# Side-chain changes in a minibinder for a helix-turn-helix protein

The target is a helix-turn-helix domain-containing protein from Bacillaceae.

Target sequence: MISAGINLDDNESVEKTTEKIESFYRFVQGTVFENIEDIEYEFKEPKGTNPLNTIKDTVAKYVCAFLNANGGRILYGITDKERIIKGITATPQQIDEIKRVIYDKCKGVNPGISPDQIQIYFHELFNKDNKKLENQFVLEVVVPTPIDKSIIHFISNGKELYVRVNGSSRKLEGAEIVSYTLNKYRIQLNNKNEWK

Starting binder: MRQFPRPVISRRVLRFLRAAVAEVDSFPEGLRQQAANLIARALFDFAVRSGGRPNPEADERLMRSLDRILERYRRLAQ

Predicted complex (target, then binder):
Amino acid sequence: MISAGINLDDNESVEKTTEKIESFYRFVQGTVFENIEDIEYEFKEPKGTNPLNTIKDTVAKYVCAFLNANGGRILYGITDKERIIKGITATPQQIDEIKRVIYDKCKGVNPGISPDQIQIYFHELFNKDNKKLENQFVLEVVVPTPIDKSIIHFISNGKELYVRVNGSSRKLEGAEIVSYTLNKYRIQLNNKNEWK
Amino acid sequence: MRQFPRPVISRRVLRFLRAAVAEVDSFPEGLRQQAANLIARALFDFAVRSGGRPNPEADERLMRSLDRILERYRRLAQ
Repeated sequence: MISAGINLDDNESVEKTTEKIESFYRFVQGTVFENIEDIEYEFKEPKGTNPLNTIKDTVAKYVCAFLNANGGRILYGITDKERIIKGITATPQQIDEIKRVIYDKCKGVNPGISPDQIQIYFHELFNKDNKKLENQFVLEVVVPTPIDKSIIHFISNGKELYVRVNGSSRKLEGAEIVSYTLNKYRIQLNNKNEWK
Repeated sequence: MRQFPRPVISRRVLRFLRAAVAEVDSFPEGLRQQAANLIARALFDFAVRSGGRPNPEADERLMRSLDRILERYRRLAQ
């Protein structure tokens, strides 16, 4: 009979398995990003050596578009069409600044979401020899699936409406905004009638 | 340094993960790293979706993803 105390081997099997799988996780520069089915992605390769300006200019519209759809992931440092992993360069100071900018820009989404609903990950970047590339990452911004899909989110003080179309984020203009709004309004009225 | 959200893993999901890891270990070396990395990505997605809580819909999605990944690499290994 094994000790009457505790059989820790069964509990350690969970942690051993997850730690082994976690050890496989790598973003490798120069390789093609392989996606998981049923996840929506927005890929953006920042120009130049400082990714902050690209993130400042784009993150709010991507978040807006995903909230008007079913959520998704924004991956900075991956090319749009070819999905080649290039990475971004960011020092620890720049990482903190990027996080602040993302949260500040997400405050501009109206109606808003809680800032803690946006998750931000800096995935370490490796070369093809499995060596970590100093201060290089793939930046992932996780946009949650919205709770109430009848809500329409805007940016730019209520002036701009972004949605997901054919795997990309697109600004709606003119009559498109009116049509989109009326359709959402009809959905909202239907939800109210179902509860009565 | 990797940042993985801490997932809560049911016994059923654990069986799928263990089976997936064991099968990847049997693949030719050239495919092993690619398959393993994609399994790790699926686990990351699961952890993000579940938010550290039991989530049956996330469980089913992960198990489907593991099956699709393994089927893909079985064909490549032939």

All structures here were computed, so every effect on binding is a prediction rather than a measurement.

## Polar contacts and the aromatic patch

The first candidate carried Asp25His + Asn37Asp. In the starting design, the initial incumbent, binder Asp25 formed a salt bridge with target Lys20, and binder Asn37 hydrogen-bonded to the backbone of target Arg26. With these changes introduced, predicted affinity fell sharply, and both were discarded. His25 met target Ile6 instead, while Asp37 found no lasting partner. Aspartate lacks asparagine's amide hydrogen-bond donor, which may have mattered, but either change could have been responsible.

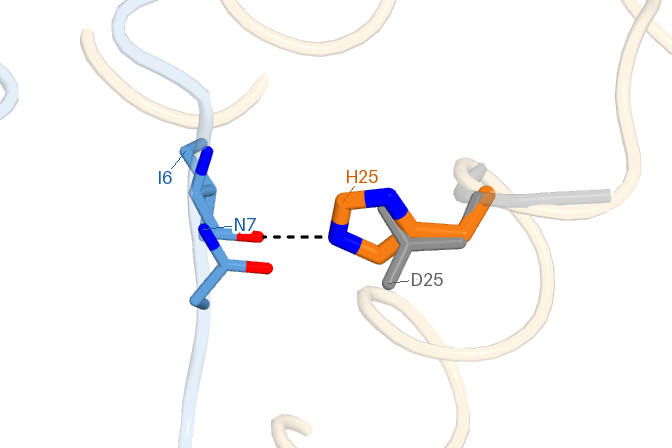
Asp25His near target Ile6 and Asn7, with the old binder laid onto the new pose, the old side chain gray, the new one orange and target residues blue. Throughout, dashed lines are the polar contacts of just the one model drawn; the text counts only contacts that most of the models share.

Met1Leu + Phe44Glu came next. Binder Met1 made a backbone hydrogen bond to target Glu124, and Phe44, on the binder's second helix, nestled among target Tyr25, Tyr121, His123 and Glu140. The binding outlook was strongly negative, so the incumbent stayed. The binder could not be reliably placed on the target. A carboxylate would plausibly suit this aromatic patch poorly, especially beside Glu140.

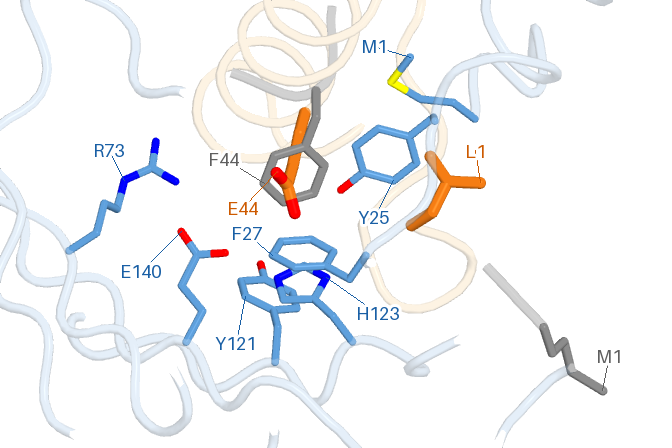
Phe44Glu and Met1Leu, with target residues including Tyr25, Tyr121, His123 and Glu140.

Leu38Ala + Phe44Arg altered the same phenylalanine and a binder leucine that lay against target Glu34 and Ile36. Grafting these onto the incumbent greatly loosened its predicted grip, and neither was kept. Again no trustworthy binding mode emerged. Both changes gave up hydrophobic surface, a possible common cause.

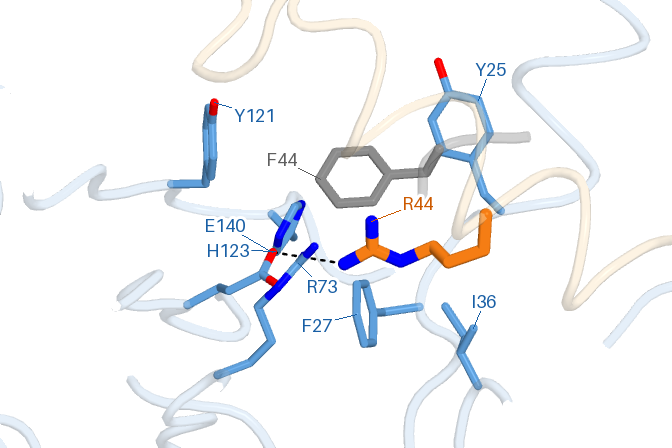
Phe44Arg, with target residues including Tyr25, Arg73, Tyr121 and His123.

## Along the binder's helices

In Leu14Glu + Arg72Tyr, the binder gave up a first-helix leucine touching target Val14 and Thr17, and a third-helix arginine paired with target Glu34. Afterwards it showed a large loss in computed affinity, and the pair was dropped. The binder adopted a different pose, with Glu14 against target Leu189 and hydrogen-bonded to Asn190 and Asn191, and Tyr72 unengaged. Charging a hydrophobic contact while removing a salt bridge probably undermined the original site.

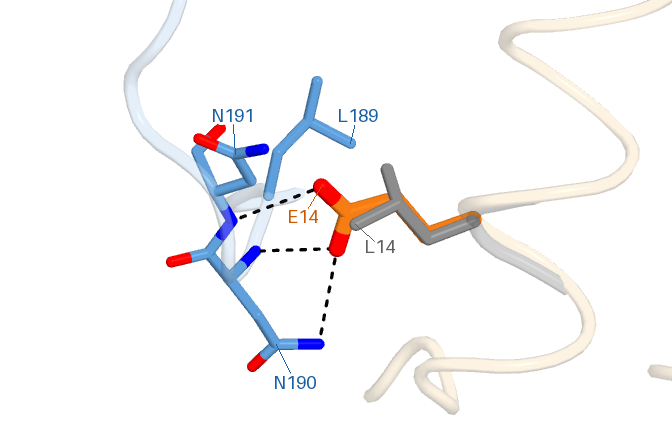
Leu14Glu beside target Leu189, Asn190 and Asn191, with the old binder laid onto the new pose.

Pro5Leu + Leu38Tyr replaced a binder loop proline resting on target Tyr121 and the leucine beside target Glu34 and Ile36. With the pair introduced, modelled affinity fell, and the incumbent stood. Tyr38 kept the leucine's partners and added a backbone hydrogen bond to target Asn35, but Leu5 only grazed Gln119 and Tyr121, and binder Asp25 lost its salt bridge. Proline stacks well on aromatic rings and stiffens loops, so its loss may have outweighed the new bond.

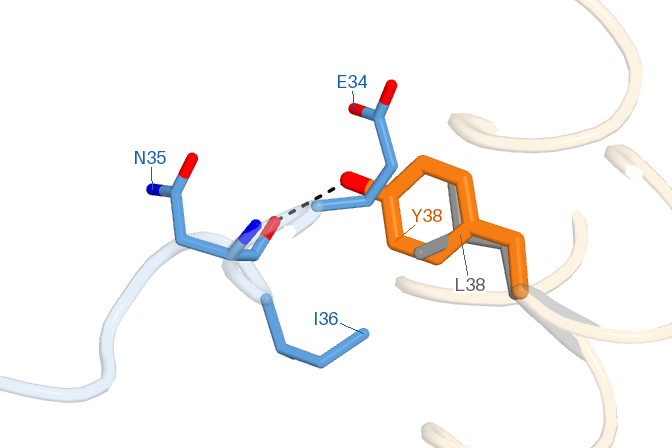
Leu38Tyr with target Glu34, Asn35 and Ile36.

Ala40Met + Val48Ile enlarged two residues of the binder's second helix. Ala40 sat against target Ile21, Phe24 and Tyr25, and Val48 against Tyr121 and Val142. The outlook for binding was decidedly unfavorable, and the candidate was set aside. The pose shifted, Met40 losing Phe24 and Ile48 losing Tyr121. Extra bulk at a snug interface seems to have pushed the partners out of register.

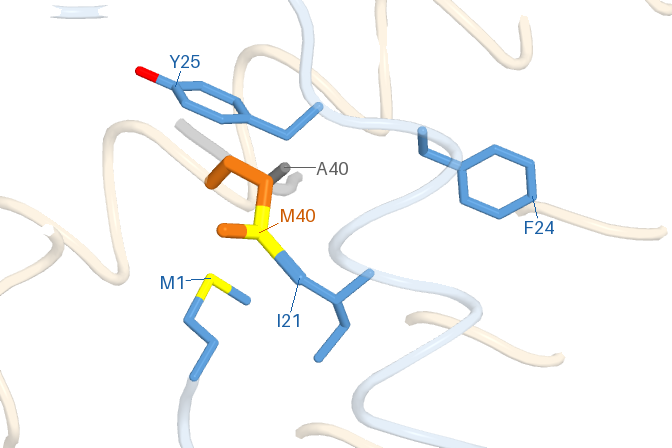
Ala40Met with target residues including Ile21, Phe24 and Tyr25.

Gln3Glu + Ala36Val changed a binder glutamine that brushed target Tyr121 and an alanine lying on target Phe24. Adding them to the incumbent was predicted to weaken its hold severely, so they went no further. No dependable pose was found. Branched valine may have crowded Phe24 or strained the helix, though the new charge could also have contributed.

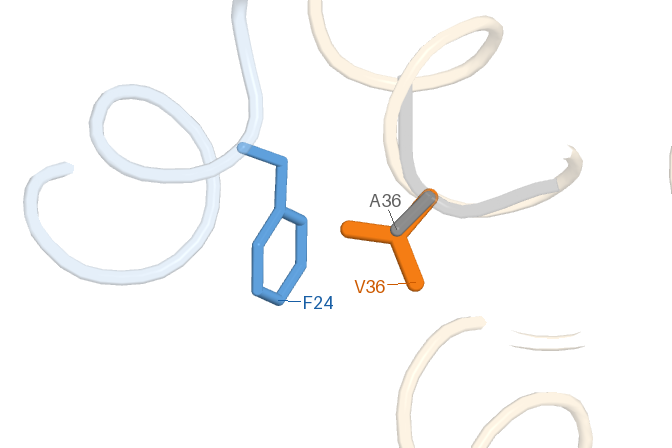
Ala36Val near target Phe24, with the variant laid onto the earlier design's pose.

## The N-terminus and the second helix

Met1Leu + Arg49Glu revisited binder Met1, bonded through its backbone to target Glu124, and reversed the charge of binder Arg49, which lay near target Arg73. After these changes, expected affinity was about level with that of the incumbent, which was retained. Neither new residue held a consistent contact. Removing the apparent repulsion brought no evident benefit, and the tolerance of Met1Leu here pointed to Phe44Glu as the earlier source of trouble.

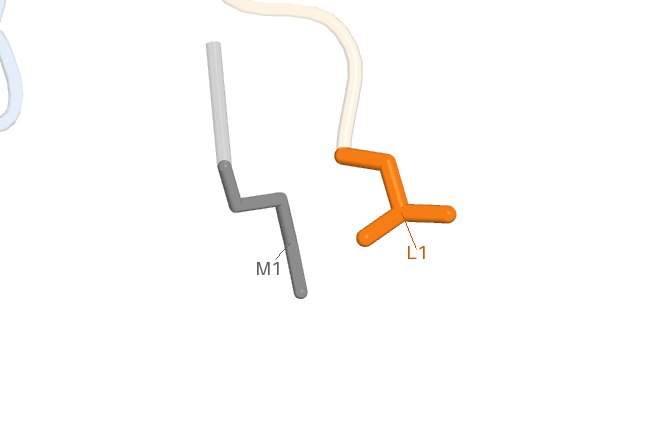
Met1Leu, with the old binder laid onto the new pose and no target residue close enough to draw.

Met1Leu + Phe44Leu combined that terminal change with an aliphatic replacement for the binder ring lying among target Tyr25, Tyr121, His123 and Glu140. With both in place, predicted affinity dropped steeply, and they were rejected. Leu1 skimmed target Phe122, Leu44 reached only Tyr25, and binder Arg41 lost its bonds to target Tyr25 and Glu140. Hydrophobicity alone was apparently insufficient: the patch seemed to need a broad, flat ring.

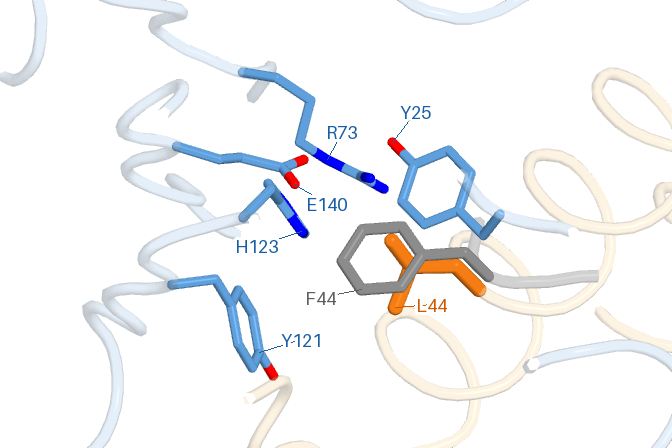
Phe44Leu with target Tyr25, Arg73, Tyr121, His123 and Glu140.

Met1Gln + Arg41His again changed the binder's first residue, along with an arginine that touched target Ile36, hydrogen-bonded to Tyr25 and paired with Glu140, but also lay near Arg73. The binding outlook was positive, and this candidate became the incumbent. Gln1 made no stable contact. His41 lay against target Tyr25, Phe27 and Ile36 and hydrogen-bonded to the backbone of Arg26. A compact, largely neutral ring probably suited these aromatic neighbors and avoided repulsion from Arg73, although the change was never tested alone.

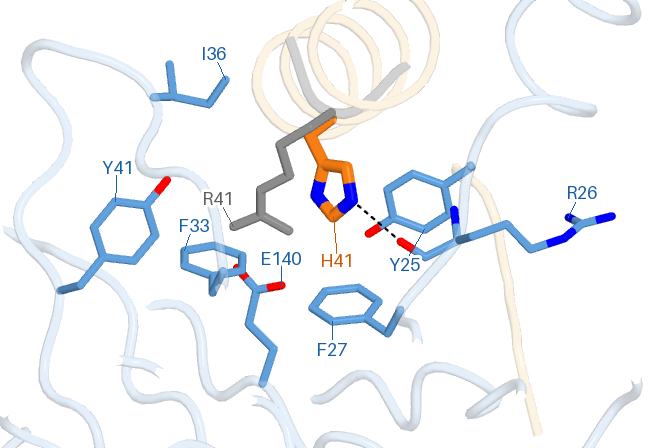
Arg41His with target residues including Tyr25, Arg26, Phe27, Ile36 and Glu140.

## The target helix around Thr18 and Ile21

Pro7Leu + Val21Leu changed a binder loop proline with no persistent target contact and a first-helix valine touching target Lys20 and Ile21. Grafting them onto the incumbent improved its modelled grip, and both were carried forward with Gln1 and His41. Leu7 reached target Thr18, while Leu21 kept Ile21 but left Lys20. Better hydrophobic coverage of this helix may have outweighed the loss of a salt bridge between binder Arg6 and target Glu15, though the two changes could not be credited separately.

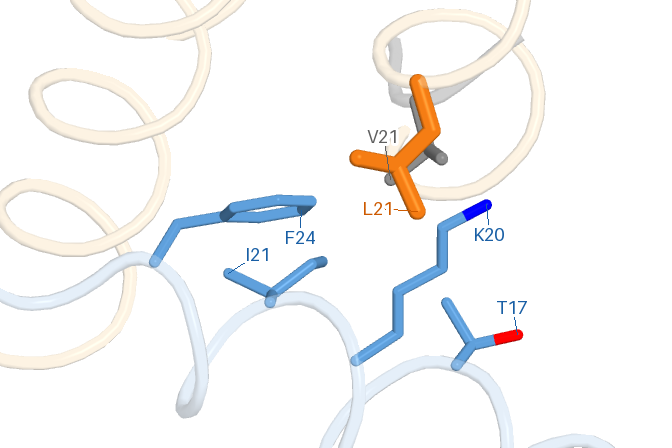
Val21Leu with target Thr17, Lys20, Ile21 and Phe24.

Asn37Gln + Tyr73Arg replaced two hydrogen-bonding binder residues: Asn37, bound to the backbone of target Arg26, and Tyr73, which both bonded to and leaned on target Glu34. The binder then showed a loss in predicted affinity, leaving the incumbent in place. Gln37 only brushed target Phe24, Arg73 found no regular partner, and binder His41 lost its backbone bond too. Hydrogen bonds depend on exact reach, so glutamine may simply have been too long.

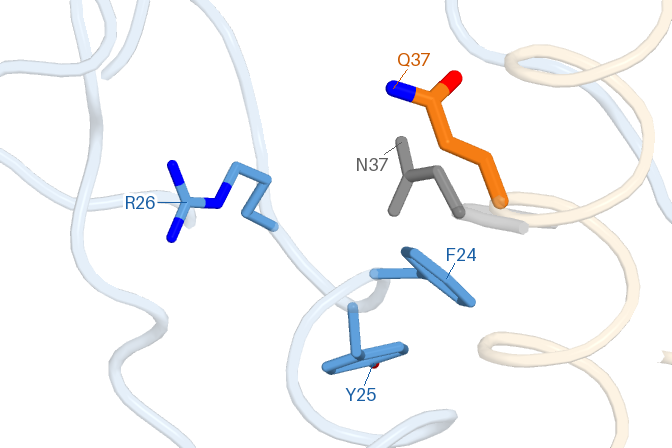
Asn37Gln with target Phe24, Tyr25 and Arg26.

Leu17Ile + Ala36Met concerned the binder's contacts with target Ile21 and Phe24, respectively. With these introduced, computed affinity fell a long way, and neither was adopted. Ile17 made only glancing contact with target Thr17 and Ile21. Met36 touched Ile21 and Phe24, but binder Ala40 lost Phe24. As with valine earlier, position 36 may have lacked room for more than alanine, although isoleucine's different shape offered another explanation.

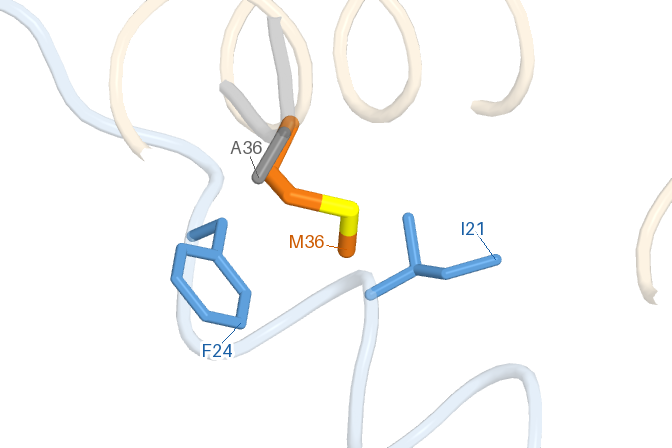
Ala36Met with target Ile21 and Phe24.

## The N-terminal loop and the target's tyrosines

Gln1Met + Phe44Arg restored the binder's original first residue, where glutamine grazed target Phe122, and replaced the ring contacting target Tyr25, Tyr121 and His123. The binding outlook was very poor, and the incumbent remained. Met1 was unengaged, and the pose shifted. Arg44 left Tyr121, lay against Tyr25, Phe27 and His123, and hydrogen-bonded to the backbone of Tyr25 and Arg26. Those bonds apparently could not make up for the ring.

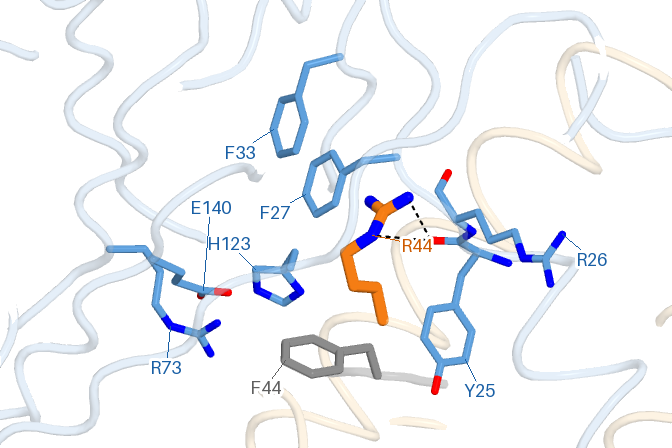
Phe44Arg with target residues including Tyr25, Arg26, Phe27 and His123.

Gln3Arg + Leu7Phe changed the binder's loop, where Gln3 lightly touched target Tyr25 and Tyr121, and Leu7 rested on target Thr18. Grafting them on left the predicted grip essentially unchanged, so they were not taken up. Arg3 hydrogen-bonded to the backbone of target Glu22 and Tyr25, and Phe7 kept Thr18. Position 7 seemed to accept either large hydrophobe; the contacts did not explain why the added bonds brought no gain.

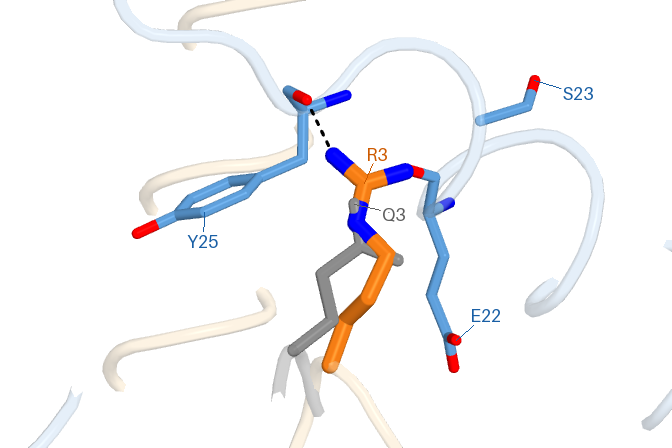
Gln3Arg with target Glu22, Ser23 and Tyr25.

Leu7Ala + Leu38Val shortened the binder leucines touching target Thr18 and target Glu34 and Ile36, respectively. After this trimming, expected affinity was lower than the incumbent's, and both leucines were kept. Ala7 no longer held Thr18, and Val38 retained only Glu34. The smaller side chains probably lacked the reach to cover these surfaces.

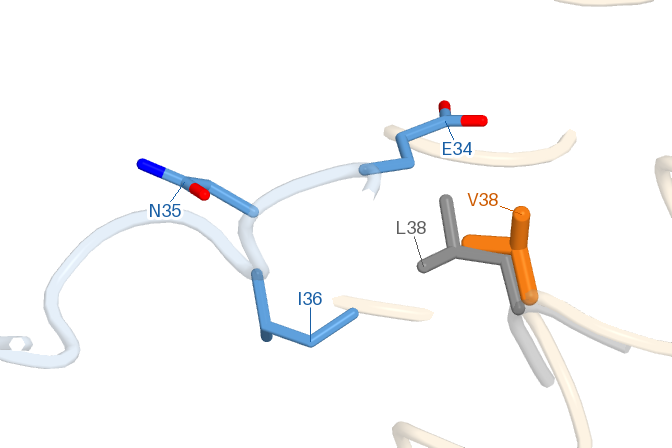
Leu38Val with target Glu34, Asn35 and Ile36.

Gln3Leu + Phe44Arg changed the binder glutamine skimming target Tyr25 and Tyr121, and the phenylalanine against those tyrosines and His123. With the two introduced, predicted affinity fell heavily, and the incumbent held. Leu3 settled against target Glu22 and Tyr25. Arg44 paired with target Glu140 but lost His123 and lay near Arg73, while binder Pro5 came off Tyr121. Even with a salt bridge, arginine seemed a poor substitute for the ring.

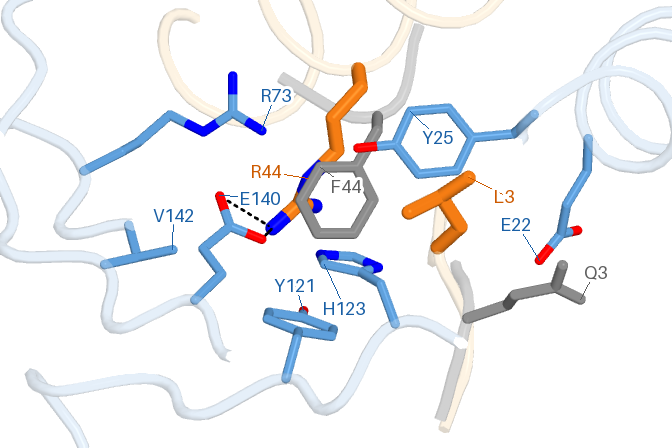
Phe44Arg and Gln3Leu, with target residues including Glu22, Tyr25, Arg73, Tyr121 and Glu140.

## What the target favors

The best design carried Met1Gln + Pro7Leu + Val21Leu + Arg41His. It was predicted to bind far better than the start, with a confidently modelled interface.

Final binder: QRQFPRLVISRRVLRFLRAALAEVDSFPEGLRQQAANLIAHALFDFAVRSGGRPNPEADERLMRSLDRILERYRRLAQ

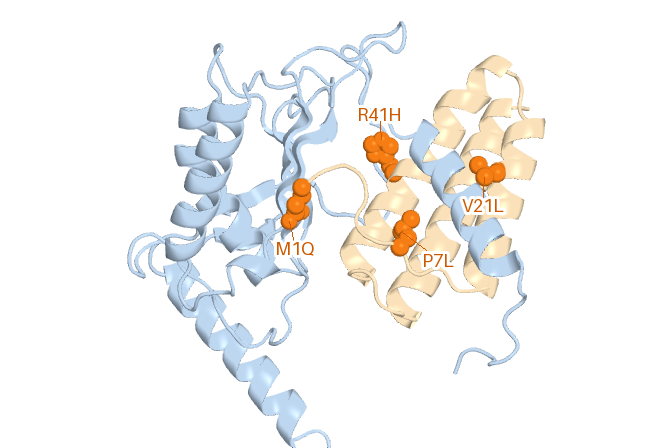
The final complex, with the target pale blue, the binder pale orange and side chains that differ from the start as orange spheres.

Because changes came in pairs, preferences at single positions remain inferences. The predictions most consistently favor phenylalanine at binder position 44, against target Tyr25, Tyr121 and His123; every candidate with glutamate, arginine or leucine there fared far worse. Nearby, they favor histidine over arginine at 41, asparagine at 37 for the Arg26 backbone, proline at 5 and valine at 48 on Tyr121, and leucine at 38 on Ile36.

Along the target helix from Val14 to Phe24, they favor binder leucines at 14, 17 and 21, leucine or phenylalanine at 7, and small alanines at 36 and 40. Binder Arg68, Arg72 and Tyr73 complement the acidic loop from target Glu34 to Asp38, while binder Asp45 pairs with target Arg73. Binder positions 1 and 49 appear tolerant.

The predictions argue against charging hydrophobic contacts, enlarging the close-fitting alanines, shortening the leucines, or trading a well-fitted ring for extra polar bonds.